User: I'm studying a nanobody aimed at a LysR substrate-binding domain-containing protein from Enterobacteriaceae. Both chains are numbered sequentially from the first residue shown.
Target sequence: MRRGKLDAALVALPLETSGLSVTPLGWQESMIVALPALWPEAALLSLSLKSLSHRPLFWFKRERNPAFFDYTRHIFSHAGYSPACIEEPLEHDVLLARIAQGDGLSLLPASFSAIQRRGVIFLPLTDTELRISTGLLMLPENVKKLAWLQTVMAQSLINSD
Starting binder: EVQLQESGGGLVQAGGSLRLSCAASGSLSNVLIAGWYRQAPGKQREVVAVIFSNDDTGYVDSVKGRFTISRDNAKNTVYLQMNSLKPEDTAVYYCNVEKGRNGGNQEWGKGTLVTVSS

Backbone model:
Amino acid sequence: MRRGKLDAALVALPLETSGLSVTPLGWQESMIVALPALWPEAALLSLSLKSLSHRPLFWFKRERNPAFFDYTRHIFSHAGYSPACIEEPLEHDVLLARIAQGDGLSLLPASFSAIQRRGVIFLPLTDTELRISTGLLMLPENVKKLAWLQTVMAQSLINSD
Amino acid sequence: EVQLQESGGGLVQAGGSLRLSCAASGSLSNVLIAGWYRQAPGKQREVVAVIFSNDDTGYVDSVKGRFTISRDNAKNTVYLQMNSLKPEDTAVYYCNVEKGRNGGNQEWGKGTLVTVSS
């Protein structure tokens, strides 16, 4: 979220915020694997994190969201998941293109599978502990002004499962 | 470098069973993923089953419950037990192993023909 130019943003929780309003939208979704269609794993019905340690993982840097990063690190450790990480591209379409080329896999919210890309396959994880919650991040002065958005988005996400 | 040799193919009637073996010329203990693939006449080669270094297994939907992949590191061999065979399973079956953490070296066998008669 850029300072002073952005009214609201959707963010992953947990999120450490200072001076910003975070409204949980009441929705949790599972994480899903996005992987190259060329890999043998792509033909399977589901995957475990433990079985994917041999594949590079596109992942975000801790400073972008320390709380969520540490949460996922705990889940990875518990699952025995220890991949080599590659820095995630800033743009999602660039990420999917690099996955299609076979550069690595990514873990994404399950809703992201609605955006398809040739050469990328989405598969569920058997690891049910890795989940993502979504919140609405706003400047405090915008909370009243955009209160309708909080209500609409919370209802929309609850109904999408 | 690991060389792979498949065996155990042949002609079998529908409902029958075959066990394929893939003998490796070197150790399989450092193989990250091993798998069986098949290529039916006029079709692209497709994955059938995989086994990971932690011994987890994965199967395509068309063979799940009928085929079992396994390995014996002492014998440097990967197996595919094929039960309840159907004519649709007719194909050349290939063994593949992947070493190397970053999508490293793959080695392929030359294939063994499985024919399932109706």
How does this binder sit on the target?

Reply: Everything here, poses and rankings alike, is computed by a structure prediction model; no experiment has checked any of it. In the model, the binder covers a helix and loop surface of the target running from P40 to P56. In CDR2, binder F52 lies against target E41, L44, S51 and H54, V50 against P40 and L44, and N54 against K50, while D56 hydrogen-bonds to S51. Framework residues V47 and V60 cover P40 and A43. In CDR1, L32 rests on H54. In CDR3, E98 forms a salt bridge with R55, and R101 touches H54 and hydrogen-bonds to the backbone of S53. The site is therefore a greasy patch with charged residues around it.

User: Take D56H, N102D and G103W together. Will the target be bound less tightly after these substitutions?

Reply: Yes, much less tightly, by prediction. D56 gives up a carboxylate that hydrogen-bonds to target S51, while N102 and G103 make only light contacts, near H54 and P56 and near R55. The model finds no reliable placement for the variant, so its new contacts can't be read, nor the blame divided. The starting design remains the parent.

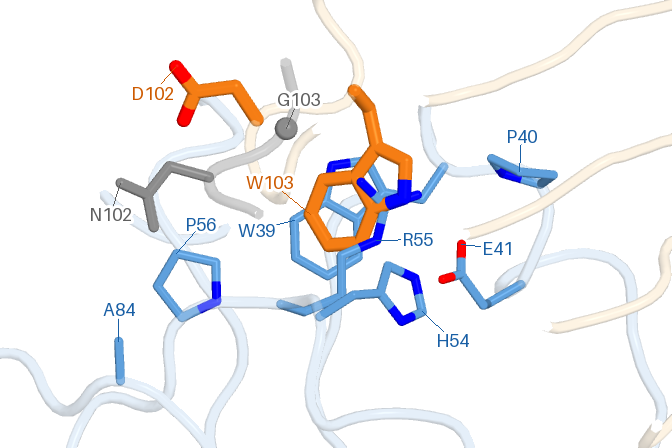
Close-up of N102D and G103W, old side chains gray and new ones orange, near target residues H54, R55 and P56 in blue, with the variant laid onto the parent's pose. Dashes in these pictures mark polar contacts in a single prediction; a bond that most other predictions lack is treated as absent in the text.

User: Had F52L been chosen, would the binder have held onto the target more firmly?

Reply: No, far less firmly, the model suggests. F52 is the broadest contact in CDR2, reaching E41, L44, S51 and H54. Leucine is still greasy but smaller and has no aromatic ring, which probably leaves that surface poorly filled. The predicted pose becomes unreliable, and the parent stands.

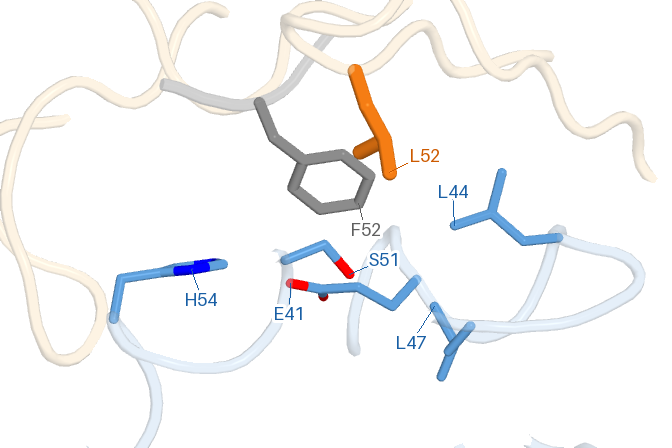
Close-up of F52L beside target residues E41, L44, S51 and H54.

User: Should I expect N102S to boost binding?

Reply: No, expect no real change in predicted binding. N102 sits at the edge of the interface, lightly touching H54 and P56; S102 is just as peripheral, grazing R55, P56 and G102 of the target. Swapping one small polar side chain for another seems to matter little here. The parent is kept.

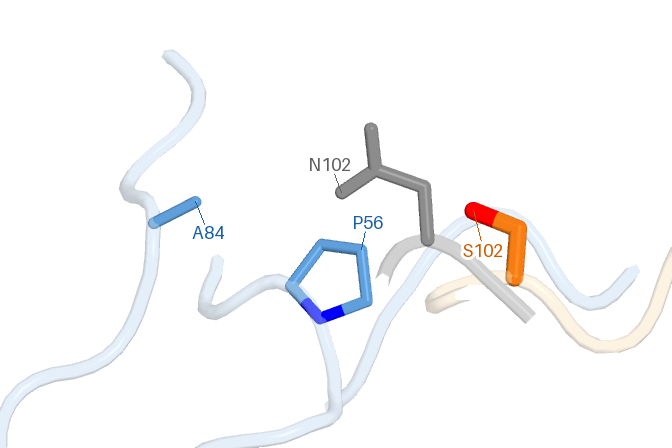
Close-up of N102S near target residues P56 and A84.

User: Next, G58N, R101E and N102I. Will the target be bound less tightly after this trio?

Reply: Yes, much less tightly, according to the prediction. The clearest loss is at R101, whose side chain hydrogen-bonds to the backbone of S53 and packs against H54; glutamate reverses its charge. G58 only brushes L44, and N102 is peripheral. With no dependable pose for the variant, the three effects can't be separated. The parent doesn't change.

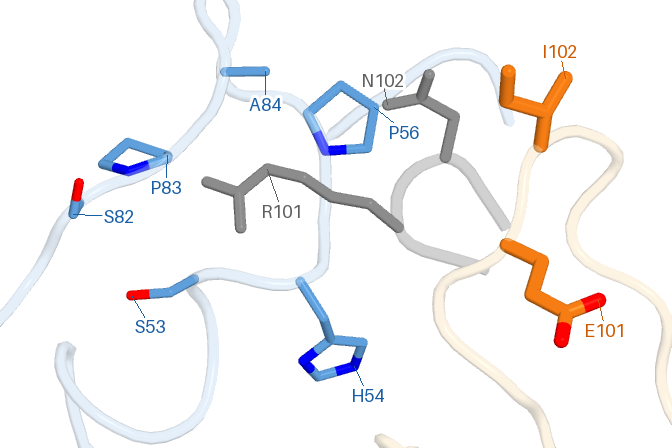
Close-up of R101E and N102I near target residues S53, H54 and P56, with the variant laid onto the parent's pose.

User: Back to position 52. Had F52Q been chosen, would the grip have been firmer?

Reply: No, less firm, in the model's estimate. Glutamine is polar and lacks the ring, so it is likely a poor replacement for phenylalanine over L44 and H54. The model again loses confidence in the pose. The parent keeps F52.

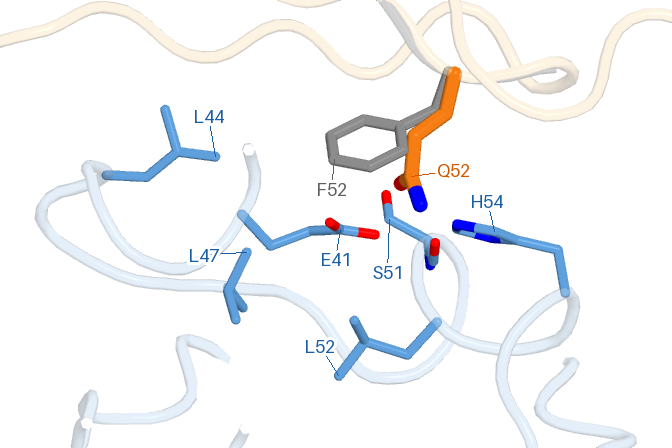
Close-up of F52Q near target residues E41, L44, S51 and H54, with the variant laid onto the parent's pose.

User: Should I expect I33H, D56N and G58F to boost binding as a set?

Reply: No, expect a steep decline in predicted binding. I33 lightly touches P40, E41 and H54, D56 hydrogen-bonds to S51, and G58 sits close to L44. The set removes a greasy side chain, a negative charge and a glycine at once. No trustworthy pose emerges to show which loss matters most, so the variant is dropped.

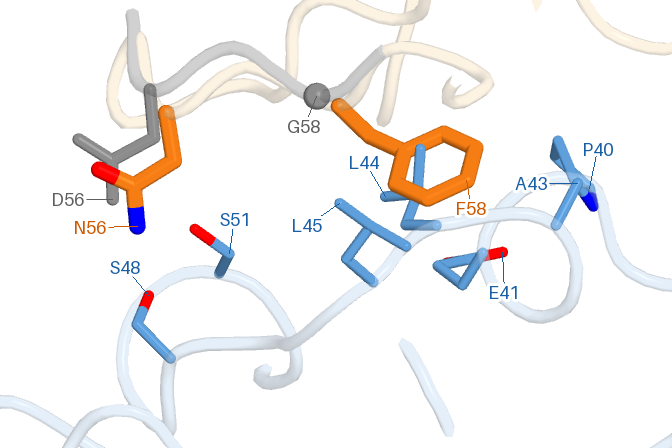
Close-up of D56N and G58F near target residues A43, L44 and S51, with the variant laid onto the parent's pose.

User: What about CDR1: will the target be bound less tightly after L32E and I33T?

Reply: Yes, far less tightly, as predicted. In the parent, L32 packs on H54 and I33 lies near P40, E41 and H54. Both substitutions make this patch more polar, and E32 also adds a negative charge in the neighborhood of target E41, which plausibly hurts. The variant has no well-defined pose, and the parent carries on.

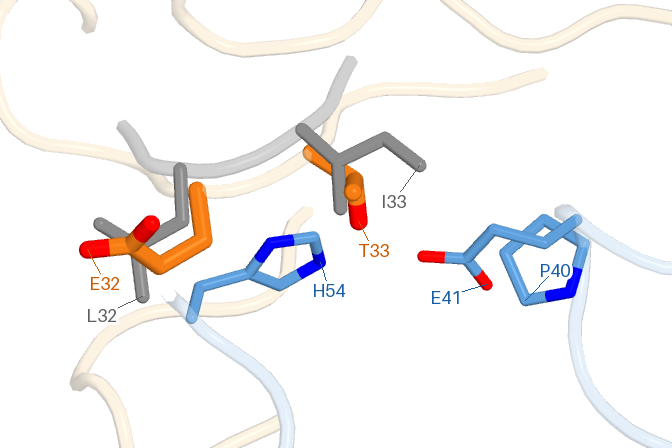
Close-up of L32E and I33T near target residues P40, E41 and H54.

User: Had D56A and Y59L been chosen, would the binder have held on more firmly?

Reply: No, much less firmly, the prediction says. Alanine cannot replace the side-chain hydrogen bond from D56 to S51, a likely part of the loss. Y59 only skims L44, but it changes too, so D56 can't take all the blame. The contacts of the variant are too uncertain to read. The parent remains.

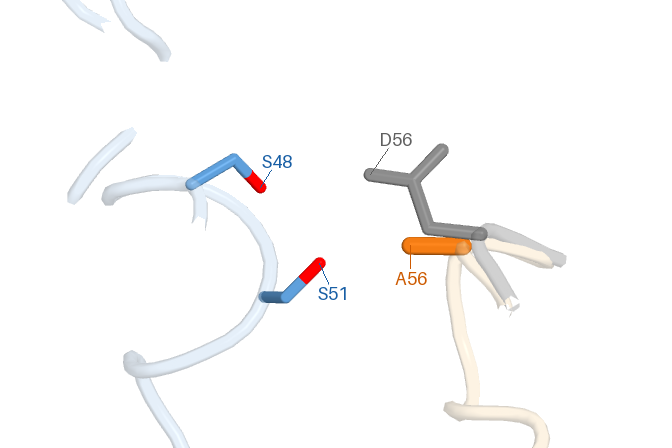
Close-up of D56A near target residues S48 and S51, with the variant laid onto the parent's pose.

User: Should I expect L32F, G58L and Y59F to boost binding? They all look greasy enough.

Reply: No, expect a large drop in predicted binding. L32 packs on H54, while G58 and Y59 both lie lightly against L44. Added bulk at 32 and 58 may not fit, though the model offers no firm pose to confirm that. Greasiness alone evidently doesn't rescue this combination, and the parent is retained.

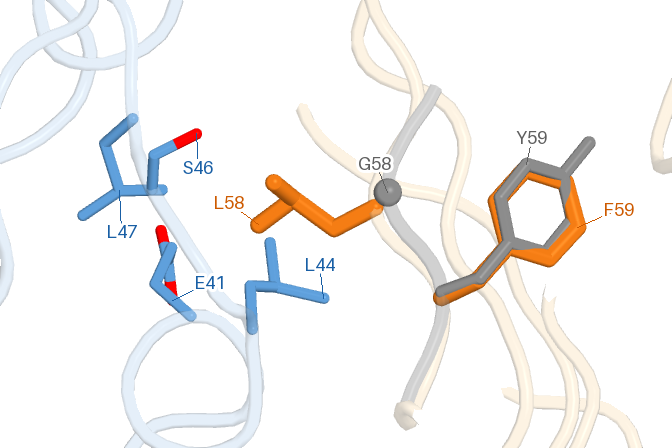
Close-up of G58L and Y59F near target residues E41 and L44, with the variant laid onto the parent's pose.

User: Will the target be bound less tightly after I33W and N54L?

Reply: Yes, much less tightly, in the prediction. I33 has only light contacts with P40, E41 and H54, so tryptophan's size may be too much there. N54 packs on K50, and leucine gives up its polar group. The pose can't be trusted, and the two effects stay entangled. The parent is unchanged.

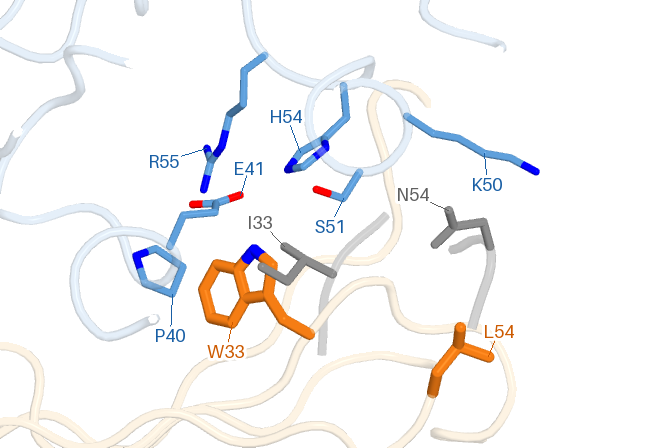
Close-up of I33W and N54L near target residues P40, E41, K50 and H54.

User: Had L32M and E98K been chosen, would the hold have been firmer?

Reply: No, far less firm, by the model's reckoning. E98 forms a salt bridge with target R55; lysine would set positive against positive, a probable cause of trouble. L32M also alters the contact with H54, so the pair doesn't isolate E98. The model can't place the variant reliably, and the parent holds.

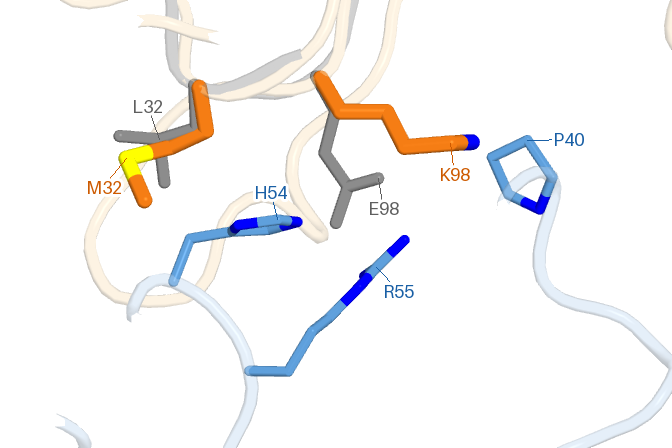
Close-up of L32M and E98K near target residues P40, H54 and R55, with the variant laid onto the parent's pose.

User: Should I expect S53P, R101P and N105E to boost binding?

Reply: Yes, a boost is likely, on the model's evidence. S53 has no steady target contact, whereas P53 packs on H54, probably adding nonpolar contact. P101 loses R101's contacts with S53 and H54, yet the variant still comes out ahead. Position 105 touches nothing before or after. The credit can't be split from this result alone. All three substitutions carry forward into a new parent.

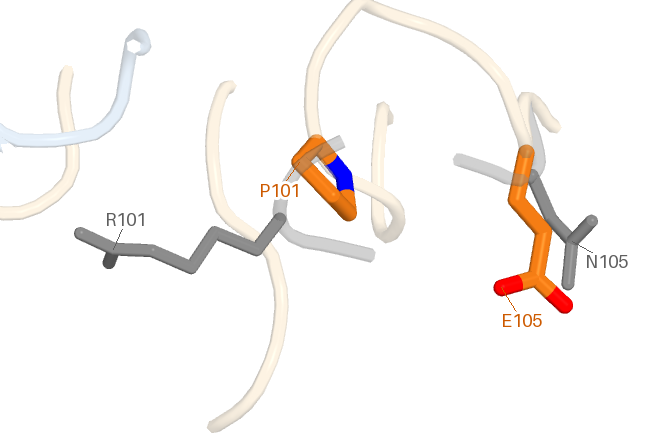
Close-up of R101P and N105E, with the old binder laid onto the new pose and no target residue near enough to draw.

User: Then test one of them. Will the target be bound less tightly after P53S in this new parent?

Reply: Yes, less tightly, as modelled. S53 loses the packing on H54. V50 gains contact with L44 and D56 a hydrogen bond to S48, but these don't make up for it in the ranking. Because this substitution stands alone, it supports P53 as a contributor to the previous gain, likely through its nonpolar surface. The parent keeps P53.

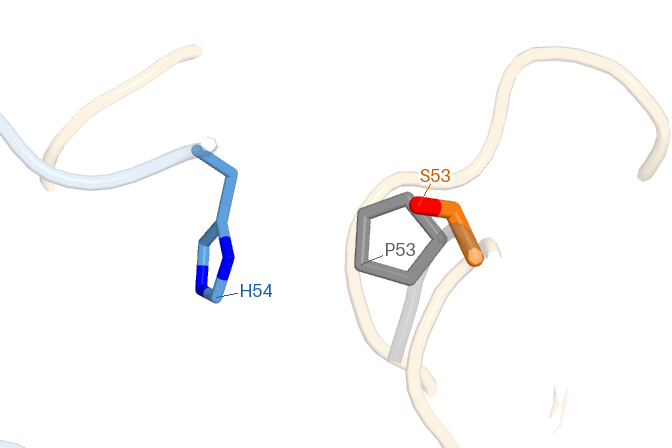
Close-up of P53S beside target residue H54.

User: Had V50W, G58M and G103Y been chosen, would the binder have held on more firmly?

Reply: No, much less firmly, the model predicts. V50 packs on P40, G58 lightly meets L44, and G103 sits near R55. All three side chains grow, and crowding is a reasonable suspicion, but there is no confident pose to show it or to single one out. The parent goes on as before.

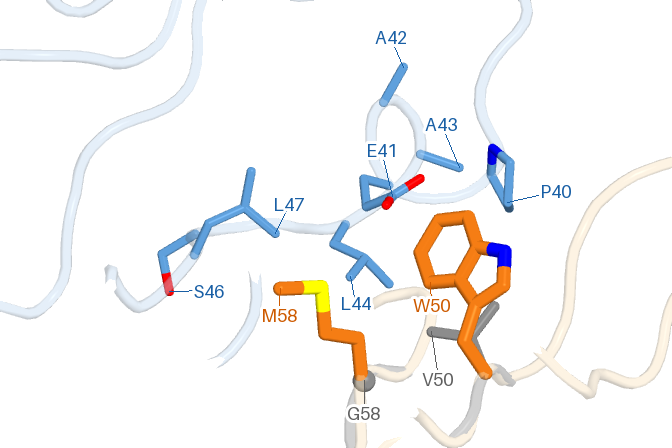
Close-up of V50W and G58M near target residues P40, A43 and L44, with the variant laid onto the parent's pose.

User: Should I expect F52M and D56S to boost binding?

Reply: No, expect a severe decline in predicted binding. In this parent, D56 has a salt bridge with K50 as well as its hydrogen bond to S51. Serine has no charge to keep that bridge, and methionine replaces the aromatic ring of F52. Either could contribute; without a reliable pose, their shares are unknown. The parent stays in place.

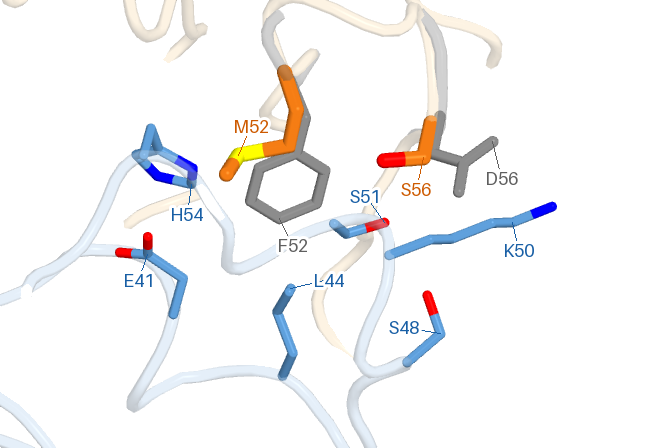
Close-up of F52M and D56S near target residues E41, L44, K50, S51 and H54, with the variant laid onto the parent's pose.

User: G58 has only changed in company so far. Will the target be bound less tightly after G58S alone?

Reply: Yes, less tightly, by prediction. S58 actually packs more closely on L44, and I33 gains contact with P40 and E41. Meanwhile V47 moves from P40 to L44, V60 lets go of A43, and D61 lets go of L45. Even a small side chain at 58 may shift the neighboring framework contacts. The parent retains glycine.

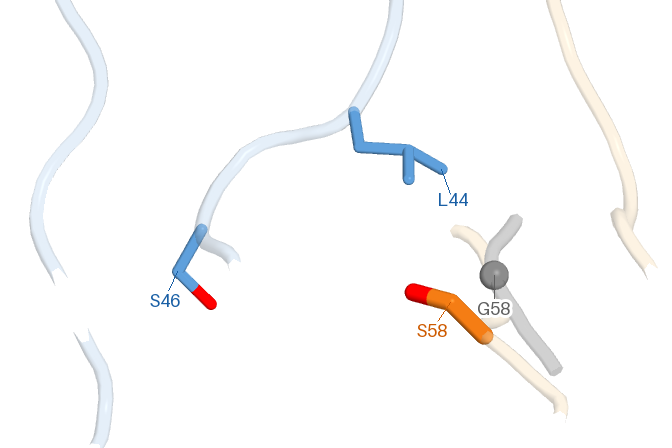
Close-up of G58S near target residues L44 and S46.

User: Had D55G and K99L been chosen, would the grip have been firmer?

Reply: Yes, firmer, in the model's view. Neither position touches the target steadily before or after. Elsewhere, P101 now packs on P56, and the backbone of N102 hydrogen-bonds to W39. Any influence of the two substitutions is therefore indirect, and which one matters is unresolved. Both join the parent.

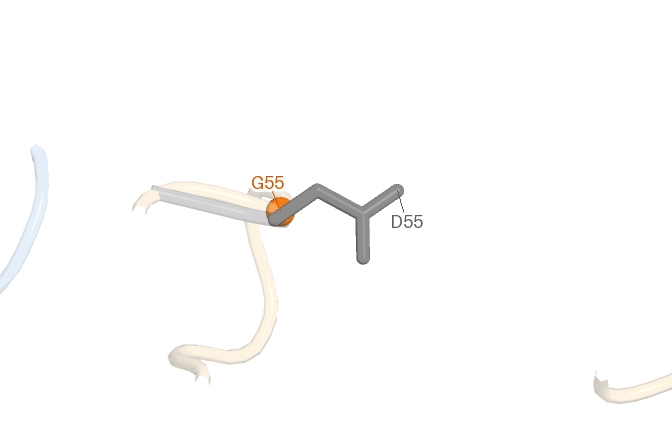
Close-up of D55G, with no target residue near enough to draw.

User: Should I expect G100S to boost binding?

Reply: Yes, a boost is likely, according to the prediction. The contacts don't explain it: G100 lies near R55 with little real contact, and S100 does the same. S100 is carried forward.

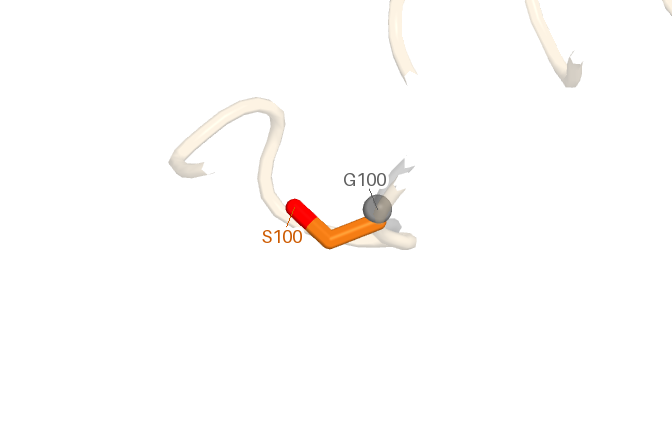
Close-up of G100S, with no target residue near enough to draw.

User: Which design ends up best, and how does it sit?

Reply: The last variant is the overall best, predicted to be far better than the starting design, with a confident modelled interface.
Final binder: EVQLQESGGGLVQAGGSLRLSCAASGSLSNVLIAGWYRQAPGKQREVVAVIFPNGDTGYVDSVKGRFTISRDNAKNTVYLQMNSLKPEDTAVYYCNVELSPNGGEQEWGKGTLVTVSS

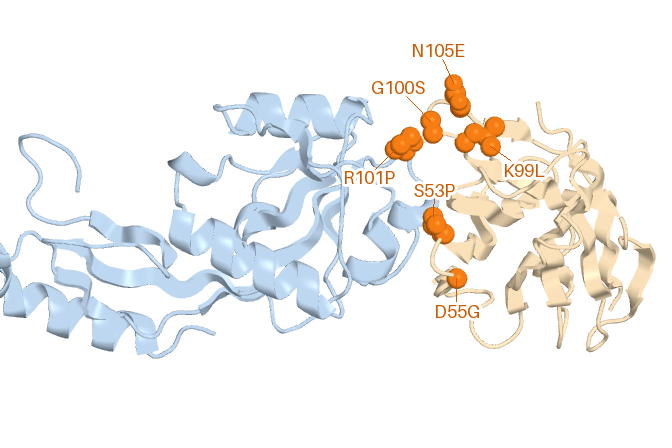
The whole final complex, target pale blue and binder pale orange, with the side chains that differ from the start shown as orange spheres.

User: So what does this target want from a binder?

Reply: The predictions favor an aromatic side chain at 52, where F52 covers E41, S51 and H54; leucine and glutamine each fail there alone. Beside it, they favor proline at 53 against H54, and a modest greasy residue at 50 against P40, though V50 was only changed in company.

Around that core, they favor negative charge facing the target's positive residues: D56 toward K50, with a hydrogen bond to S51, and E98 toward R55. Every variant lacking either acid fares much worse, but each carries other substitutions too, so this lesson is strong rather than proven. N54, which hydrogen-bonds to the backbone of K50 in the final design, is likewise best left alone until tested singly.

Keep 58 as glycine: serine alone weakens the predicted binding, and larger residues appear only in failing combinations. In CDR1, keep I33, which packs on H54 in the final design, and be wary of polar or bulky replacements at 32 and 33, again with the doubt that they were never tested singly.

CDR3 is more forgiving in places. Position 102 tolerates serine, and its contact with W39 comes from its backbone. Position 101 works as proline, resting on P56 and hydrogen-bonding to R55 through its backbone. Finally, residues that don't touch the target, such as 55 and 99, can still accompany a predicted gain, so a lack of contact is no reason to ignore them.